# Antibody recognition of CynR

The target is the HTH-type transcriptional regulator CynR from Silicimonas sp., possibly a single domain of it.

Target sequence: MNPLTMKHLRYFEALARLGHFGRAAEDCAITQPALSMQIRELEEIVGAPLVERAARQIRLTALGEDFAARARDPARGRRAG

Starting antibody Fv, numbered sequentially along each chain: VH: QVQLVQSGAEVKKPGASVKVSCKASGYTFTDYYMHWVRQAPGQGLEYMGWIYPEDGETNYAQKFQGRVTMTRDTSISTVYMEVRRLRSDDTAVYYCATQIRNVSVWGQGTLVTVSS VL: DIVMTQSPSSLSASVGDRVTITCRASQNIYGVLHWYQHEPGKAPKLLIYAASRLGGGVTSRFSGSGSGTDFTLTISTLQPEDFATYYCLQNYINSGTFGGGTKVDIK

Predicted starting complex, target first:
Amino acid sequence: MNPLTMKHLRYFEALARLGHFGRAAEDCAITQPALSMQIRELEEIVGAPLVERAARQIRLTALGEDFAARARDPARGRRAG
Amino acid sequence: QVQLVQSGAEVKKPGASVKVSCKASGYTFTDYYMHWVRQAPGQGLEYMGWIYPEDGETNYAQKFQGRVTMTRDTSISTVYMEVRRLRSDDTAVYYCATQIRNVSVWGQGTLVTVSS
Amino acid sequence: DIVMTQSPSSLSASVGDRVTITCRASQNIYGVLHWYQHEPGKAPKLLIYAASRLGGGVTSRFSGSGSGTDFTLTISTLQPEDFATYYCLQNYINSGTFGGGTKVDIK
């Protein structure tokens, strides 16, 4: 029952936009290890990789690119209140 | 070890409110989402919503918006779920549940009967 | 809310049969789908989480597959203890939704 949350979306969107764990972590006002842990948790929740680990530079998987586009769309990420 | 213990069965009249408690033990209460699920007699499982105990953030299924409130008290590791303006079709067993990594943990269930 | 269409609603099977149950989501939920087993009078039990990951203490006779909108639970060799009702649950952003359930009865 682990929900995918708006926090996961915000962190992933920052990583996708900035292309660098350190810069994304700074943008989100968290540590780089904390961001990395949140991205791993997100990948466990969705059941597939979103980031290519083998590359030295940040590259998104095809699924990661699709997910990044959804993370930028407020209508898909909007919480029912 | 890990345990969720719910408050006892309740009988209510239409229009009343009910508040069910769920006390957690054996794990770090604030680290995991708490979910509420109900099952009416002869029906399937129905998801109601979640609360995150660390900050109290909630999310409710659309059917329950405006009628359900979830709260927590971190000092006693307890969540509460309240349903207002009860109807006869709110008769169900109500469960709290959490998932800790690869294992789900469920409360024993609380029967709420709504009858005139 | 995301609608989960689960099929079949019920089935009869014999011990040893291979059983397949499906859920379809009304929109892309990636892999955020879980499978539960429920026996009357007991709490539900997690079988599969994140579409394909085996729950703790769950026999490998259970497997899950799918992503996006179409998901499948498979019981490779049905055992007497597997006669129960099965539910999928999506918990993708905002509220979760259960499928309607599949009751597996002994033939």
């Amino acid at each position: 029952m682990n929900p995918l949350t708006m926090k996961h979306l915000r962190y992933f969107e920052a990583l996708a936009r900035l292309g660098h764990f350190g810069r994304a972590a700074e943008d989100c006002a968290i540590t780089q290890p904390a961001l990395s842990m949140q991205i791993r948790e997100l990948e466990e929740i969705v059941g597939a990789p979103l980031v290519e680990r083998a590359a030295r530079q940040i590259r998104l998987t095809a699924l990661g690119e699709d997910f990044a586009a959804r993370a930028r769309d407020p209508a898909r990420g909007r919480r029912a209140g | 070890q890990v345990q969720l213990v719910q408050s006892g069965a309740e009988v209510k009249k239409p229009g009343a409110s009910v508040k069910v408690s769920c006390k957690a033990s054996g794990y770090t209460f604030t680290d995991y989402y708490m979910h509420w699920v109900r099952q009416a007699p002869g029906q399937g499982l129905e998801y109601m919503g979640w609360i995150y105990p660390e900050d109290g953030e909630t999310n409710y299924a659309q059917k329950f918006q405006g009628r359900v409130t979830m709260t927590r008290d971190t000092s006693i590791s307890t969540v509460y779920m309240e349903v207002r303006r009860l109807r006869s079709d709110d008769t169900a067993v109500y469960y709290c549940a959490t998932q800790i990594r690869n294992v789900s943990v469920w409360g024993q269930g609380t029967l709420v009967t709504v009858s005139s | 809310d995301i609608v989960m269409t689960q099929s079949p609603s019920s089935l009869s099977a014999s011990v040893g049969d291979r059983v397949t149950i499906t859920c379809r989501a009304s929109q892309n939920i990636y892999g955020v789908l879980h499978w539960y087993q429920h026996e009357p009078g007991k709490a539900p039990k997690l079988l599969i989480y994140a579409a394909s990951r085996l729950g703790g203490g769950v026999t490998s006779r259970f497997s899950g597959s799918g992503s996006g909108t179409d998901f499948t639970l498979t019981i490779s060799t049905l055992q007497p203890e597997d006669f129960a009702t099965y539910y999928c649950l999506q918990n993708y952003i905002n509220s979760g939704t259960f499928g309607g359930g599949t009751k597996v009865d002994i033939k």

All structures and binding changes described here are computed predictions, not laboratory measurements.

## Trial 1: Heavy Y33F

Heavy Y33, in CDR-H1, rests against the target's P3 and T5. Removing its hydroxyl with Y33F is predicted to impair binding severely.

The model can no longer place the antibody with confidence. Phenylalanine keeps the ring, so the hydroxyl may matter, although the tyrosine's contacts include no hydrogen bond to the target that would explain this.

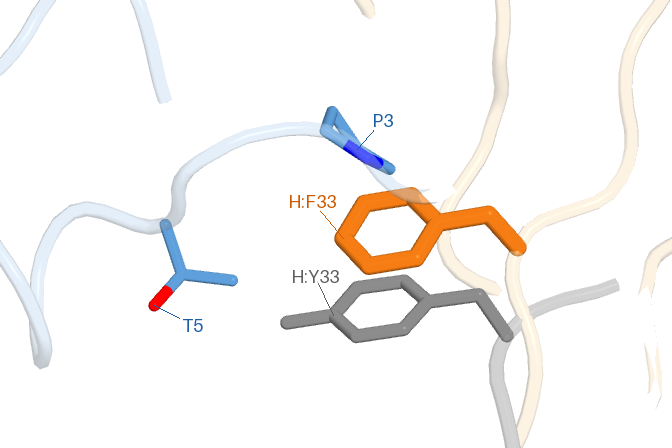
Heavy Y33F near P3 and T5, with the old side chain in gray, the new one in orange and target residues in blue. Throughout, dashed lines are the polar contacts of just the one model drawn; a bond that most other predictions lack is treated as absent in the text.

## Trial 2: Light N94L

Light N94, in CDR-L3, only grazes the target's L4 and R78. With N94L, predicted affinity decreases sharply.

No reliable binding geometry emerges. Such faint contacts do not account for the loss; perhaps the small polar side chain supports the loop's shape in a way leucine cannot.

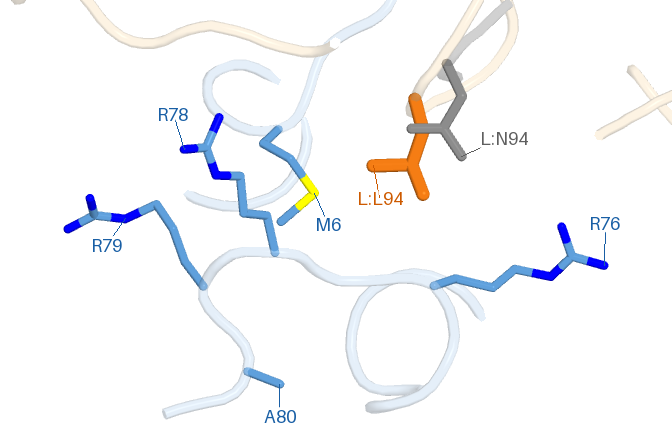
Light N94L with target M6, R76 and R78 to A80.

## Trial 3: Light R53K

Light R53, in CDR-L2, makes glancing contact with the target's E44 and G47. R53K leaves predicted affinity about the same.

Lysine keeps the positive charge and brushes the same two residues, suggesting that the guanidinium group adds little. The working design, the best so far, remains the starting antibody.

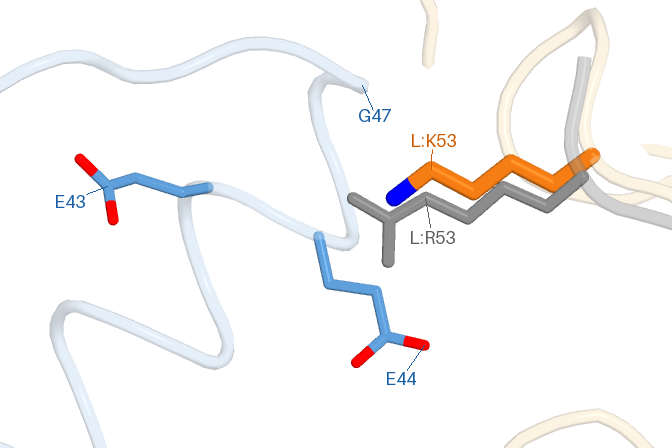
Light R53K beside target E43, E44 and G47.

## Trial 4: Heavy Y33M and heavy E57Q

Y33M replaces the ring lying on the target's P3 and T5, while E57Q neutralizes a CDR-H2 residue with no persistent target contact. By the model, the double mutant is far less likely to bind.

Its placement is uncertain, and the two effects cannot be separated. Together with trial 1, however, the result is consistent with a preference for tyrosine at heavy 33.

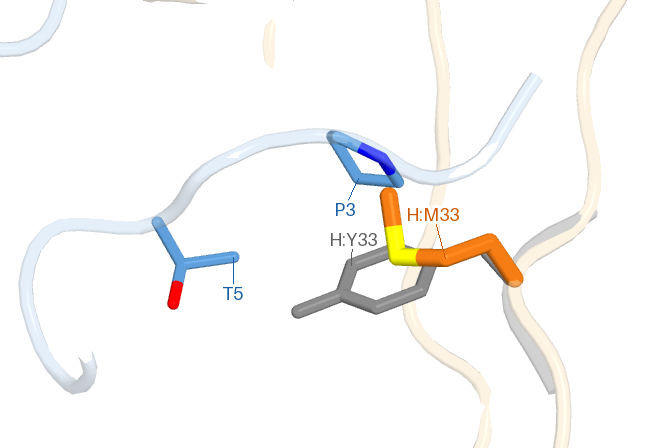
Heavy Y33M, overlaid on the earlier design's pose, with target P3 and T5.

## Trial 5: Light N28Q

Light N28, in CDR-L1, lies against the target's R70. Lengthening it with N28Q makes no appreciable difference to predicted binding.

Glutamine meets the same arginine, so either amide seems to serve. The working design keeps N28.

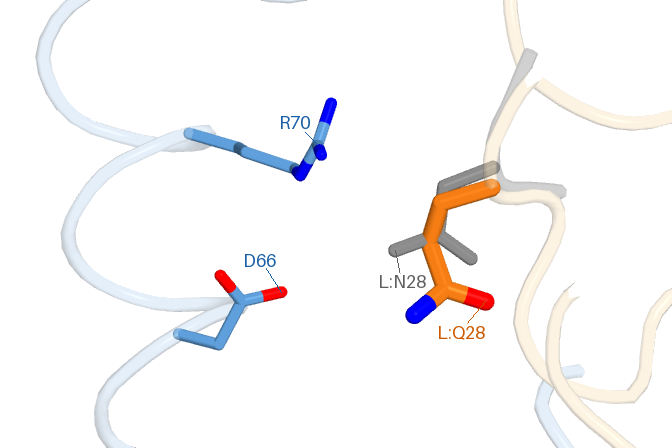
Light N28Q near target D66 and R70.

## Trial 6: Heavy Q99F and light N91D

Heavy Q99 in CDR-H3 and light N91 in CDR-L3 both hydrogen-bond to the backbone of the target's M1. Light N91 also touches P3 and forms a backbone-to-backbone hydrogen bond with L4. Combining Q99F and N91D is predicted to impair binding greatly.

The model finds no dependable arrangement for the complex. Both mutations remove a side-chain hydrogen-bond donor, and one adds a negative charge. Either could disturb the hold on M1.

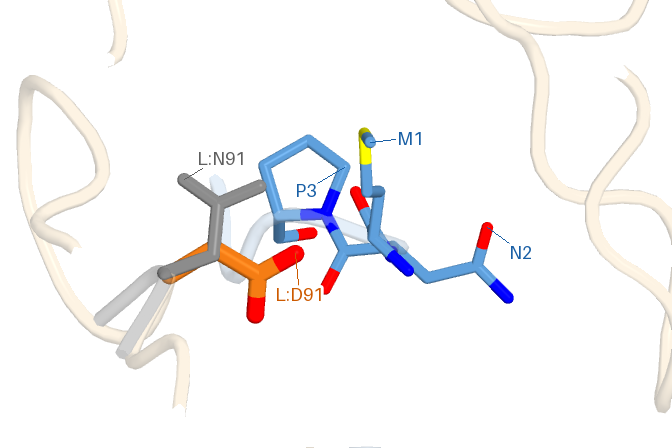
Light N91D, overlaid on the earlier design's pose, with target M1, N2 and P3.

## Trial 7: Heavy W50M and light N91Q

W50M exchanges a CDR-H2 ring that contacts the target's P3 for a flexible side chain. N91Q lengthens the amide that bonds to the target's M1. Predicted affinity increases, and this pair becomes part of the working design.

Heavy M50 still touches P3. Light Q91 lies against M1 and P3, keeps the backbone bond to L4, and now hydrogen-bonds to the backbone of N2 instead of M1. Heavy framework residues V37 and Y47 gain contact with M1, and light V32 with L4. The target's N-terminus probably fits more snugly between the chains, but neither mutation can be credited alone.

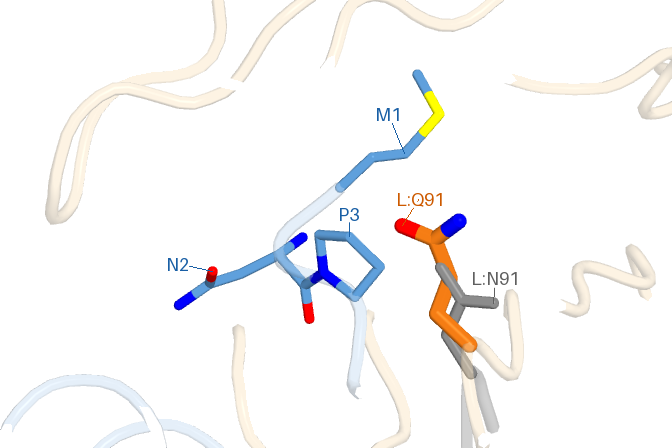
Light N91Q alongside target M1, N2 and P3.

## Trial 8: Light Q27E

Light Q27, in CDR-L1, touches the target's last residue, G81. After Q27E, predicted affinity is essentially unchanged.

The glutamate forms a salt bridge with the target's R70, which also gains a hydrogen bond from light Y92. Around target M1, heavy A97 gains contact and heavy Y47 loses it. The salt bridge may only repay the cost of drawing its charges out of water. The mutation is not kept.

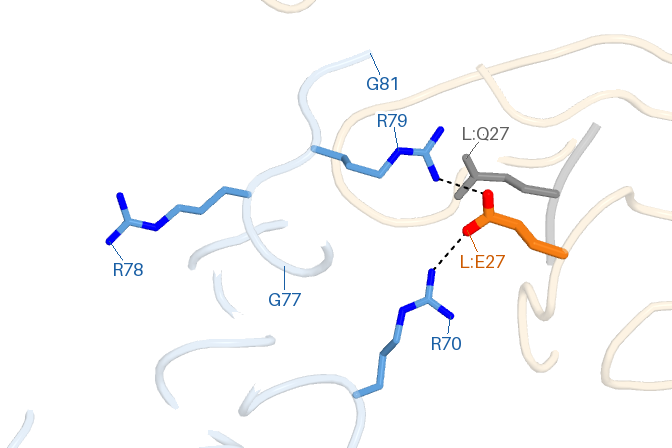
Light Q27E with target R70, G77 to R79 and G81.

## Trial 9: Light Y92E

Light Y92, in CDR-L3, covers the target's L4. Y92E makes the antibody much less likely to bind, according to the model.

The variant has no trustworthy pose. A charged carboxylate is presumably a poor substitute for an aromatic ring against leucine.

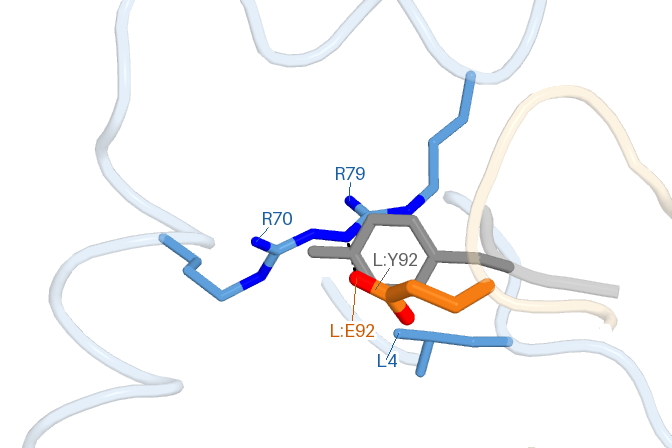
Light Y92E with target L4, R70 and R79.

## Trial 10: Heavy H35R

Heavy H35, in CDR-H1, presses against the target's M1 and P3. H35R is predicted to impair binding.

Arginine only skims M1, N2 and P3. Heavy D31 and Y33 gain hydrogen bonds to N2, but M1 loses its contacts with heavy V37 and Y47 and its hydrogen bond with heavy Q99. The long, charged side chain appears to unseat M1, and the new bonds do not compensate.

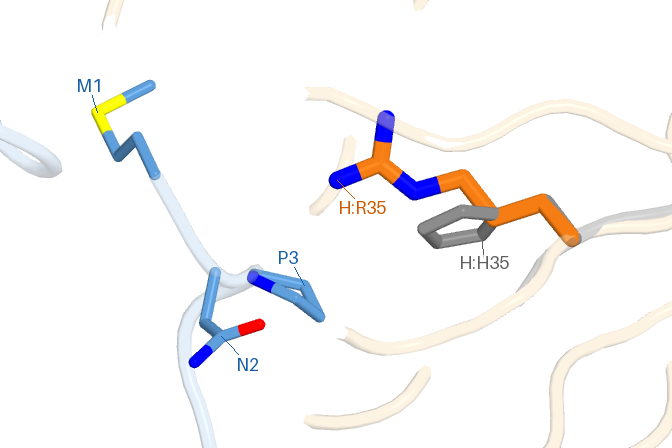
Heavy H35R with target M1, N2 and P3, the old binder overlaid on the new pose.

## Trial 11: Light I93P

Light I93, in CDR-L3, contacts the target's L4, M6 and L9, and its backbone hydrogen-bonds to that of L4. Predicted affinity decreases with I93P.

Proline still touches L4 and L9, and light Y92 picks up F67, but the M6 contact and the backbone bond disappear. Proline's short reach and lack of a backbone NH are the likely causes.

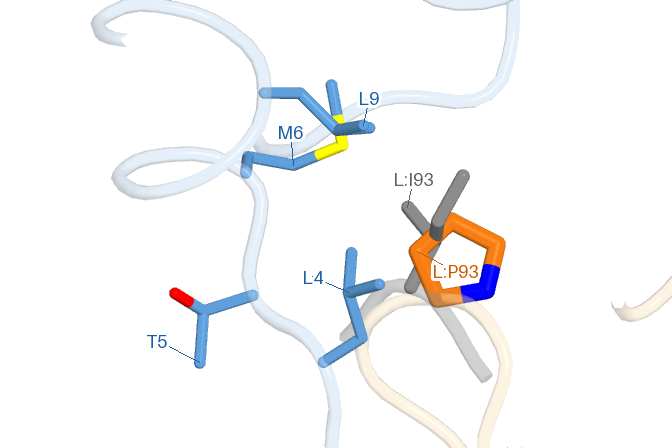
Light I93P facing target L4, T5, M6 and L9.

## Trial 12: Light R53N

R53N removes the charge from light R53, which still only brushes the target's E44 and G47. By the model, the variant is about as likely to bind as the working design.

Asparagine grazes E44 alone, while light Y30 gains contact with V46 and light A50 with I45. As with lysine, this position seems tolerant, and even its charge appears dispensable. R53 stays.

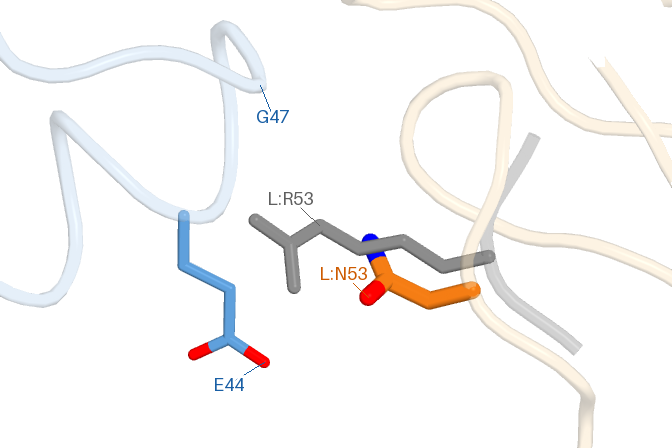
Light R53N near target E44 and G47.

## Trial 13: Heavy Q99K

Heavy Q99 lies against the target's M1 and hydrogen-bonds to its backbone. Q99K brings a steep decrease in predicted affinity.

The complex cannot be modelled confidently. Lysine can donate hydrogen bonds, but its charge may be unwelcome in this enclosed site near the target's amino terminus. Both variants that replace Q99 fare badly, suggesting that the neutral amide matters.

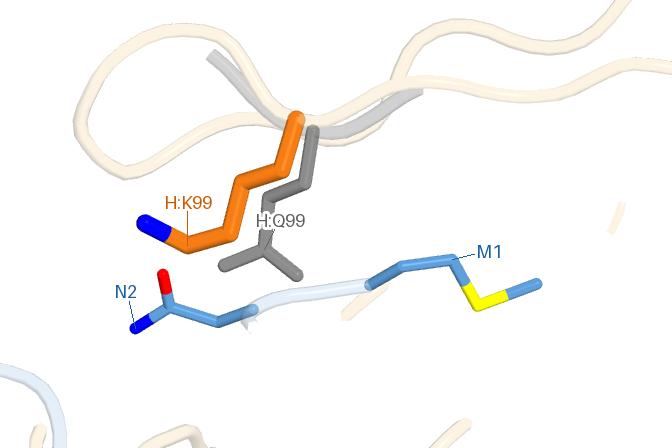
Heavy Q99K beside target M1 and N2.

## Trial 14: Light H34F

Light H34, in CDR-L1, hydrogen-bonds to the backbone of the target's N2. H34F is predicted to improve binding and joins the working design.

Phenylalanine gives up that bond and instead packs against M1 and N2. A nonpolar wall beside the methionine is probably worth more than the lost bond, perhaps because light Q91 also bonds to the N2 backbone.

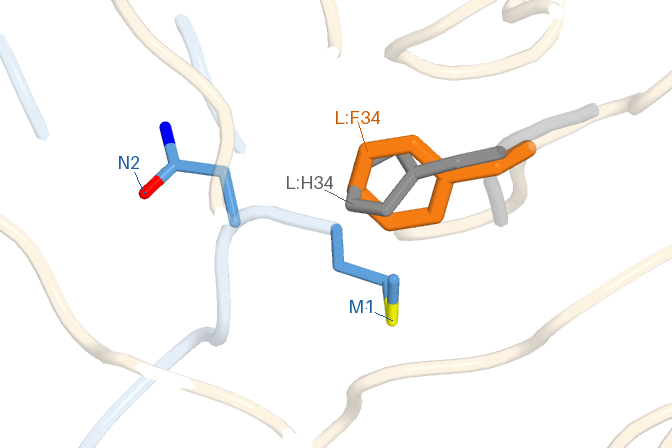
Light H34F beside target M1 and N2.

## Trial 15: Light I93L

Light I93 now contacts the target's M6 and L9 and keeps its backbone bond to L4. With I93L, predicted affinity increases, and the mutation is carried forward.

Leucine preserves these interactions and also packs against L4. Branching one carbon farther from the backbone may fit this hydrophobic patch better, while the NH that proline lacks is retained.

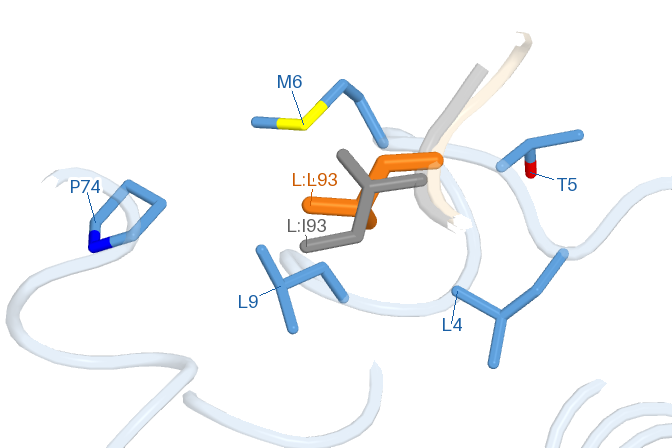
Light I93L with target L4, T5, M6, L9 and P74.

## The resulting design

The best design combines heavy W50M with light H34F, N91Q and I93L. Its interface is modelled with confidence, and it is predicted to bind far better than the starting antibody.

Final sequence: VH: QVQLVQSGAEVKKPGASVKVSCKASGYTFTDYYMHWVRQAPGQGLEYMGMIYPEDGETNYAQKFQGRVTMTRDTSISTVYMEVRRLRSDDTAVYYCATQIRNVSVWGQGTLVTVSS VL: DIVMTQSPSSLSASVGDRVTITCRASQNIYGVLFWYQHEPGKAPKLLIYAASRLGGGVTSRFSGSGSGTDFTLTISTLQPEDFATYYCLQQYLNSGTFGGGTKVDIK

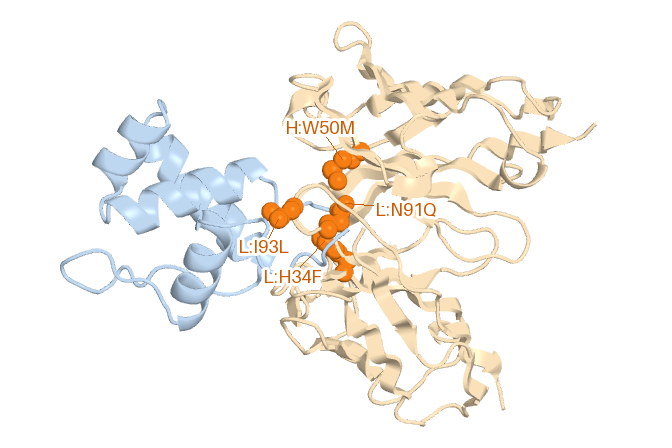
The final complex, with the target in pale blue, the antibody in pale orange and side chains that differ from the start as orange spheres.

## What CynR asks of a binder

The predictions favor enclosing the target's M1 between the two chains. Heavy H35, V37, Y47 and W106 and light F34 and L89 supply mostly aromatic and aliphatic walls. Heavy H35 and Q99 and light Y36 and Q91 hydrogen-bond to the backbone of M1 or N2, with neutral amides favored at heavy 99 and light 91.

Farther along the target, the model prefers tyrosine at heavy 33 against P3 and T5, and accepts methionine at heavy 50, tested only alongside light Q91. In CDR-L3, it favors Y92 over the target's L4, leucine at 93 against L4, M6 and L9, and asparagine at 94. The backbones of light 91, 93 and 94 all pair with that of L4.

Light Y30 covers the target's helical L63, F67 and R70 and bonds to D66, though it was never varied. Light 27, 28 and 53 tolerate the polar replacements tried, without predicted gain.

The predictions argue against adding charge beside the target's M1 or L4, placing proline at light 93, or replacing heavy Y33 or light N94 with a nonpolar residue.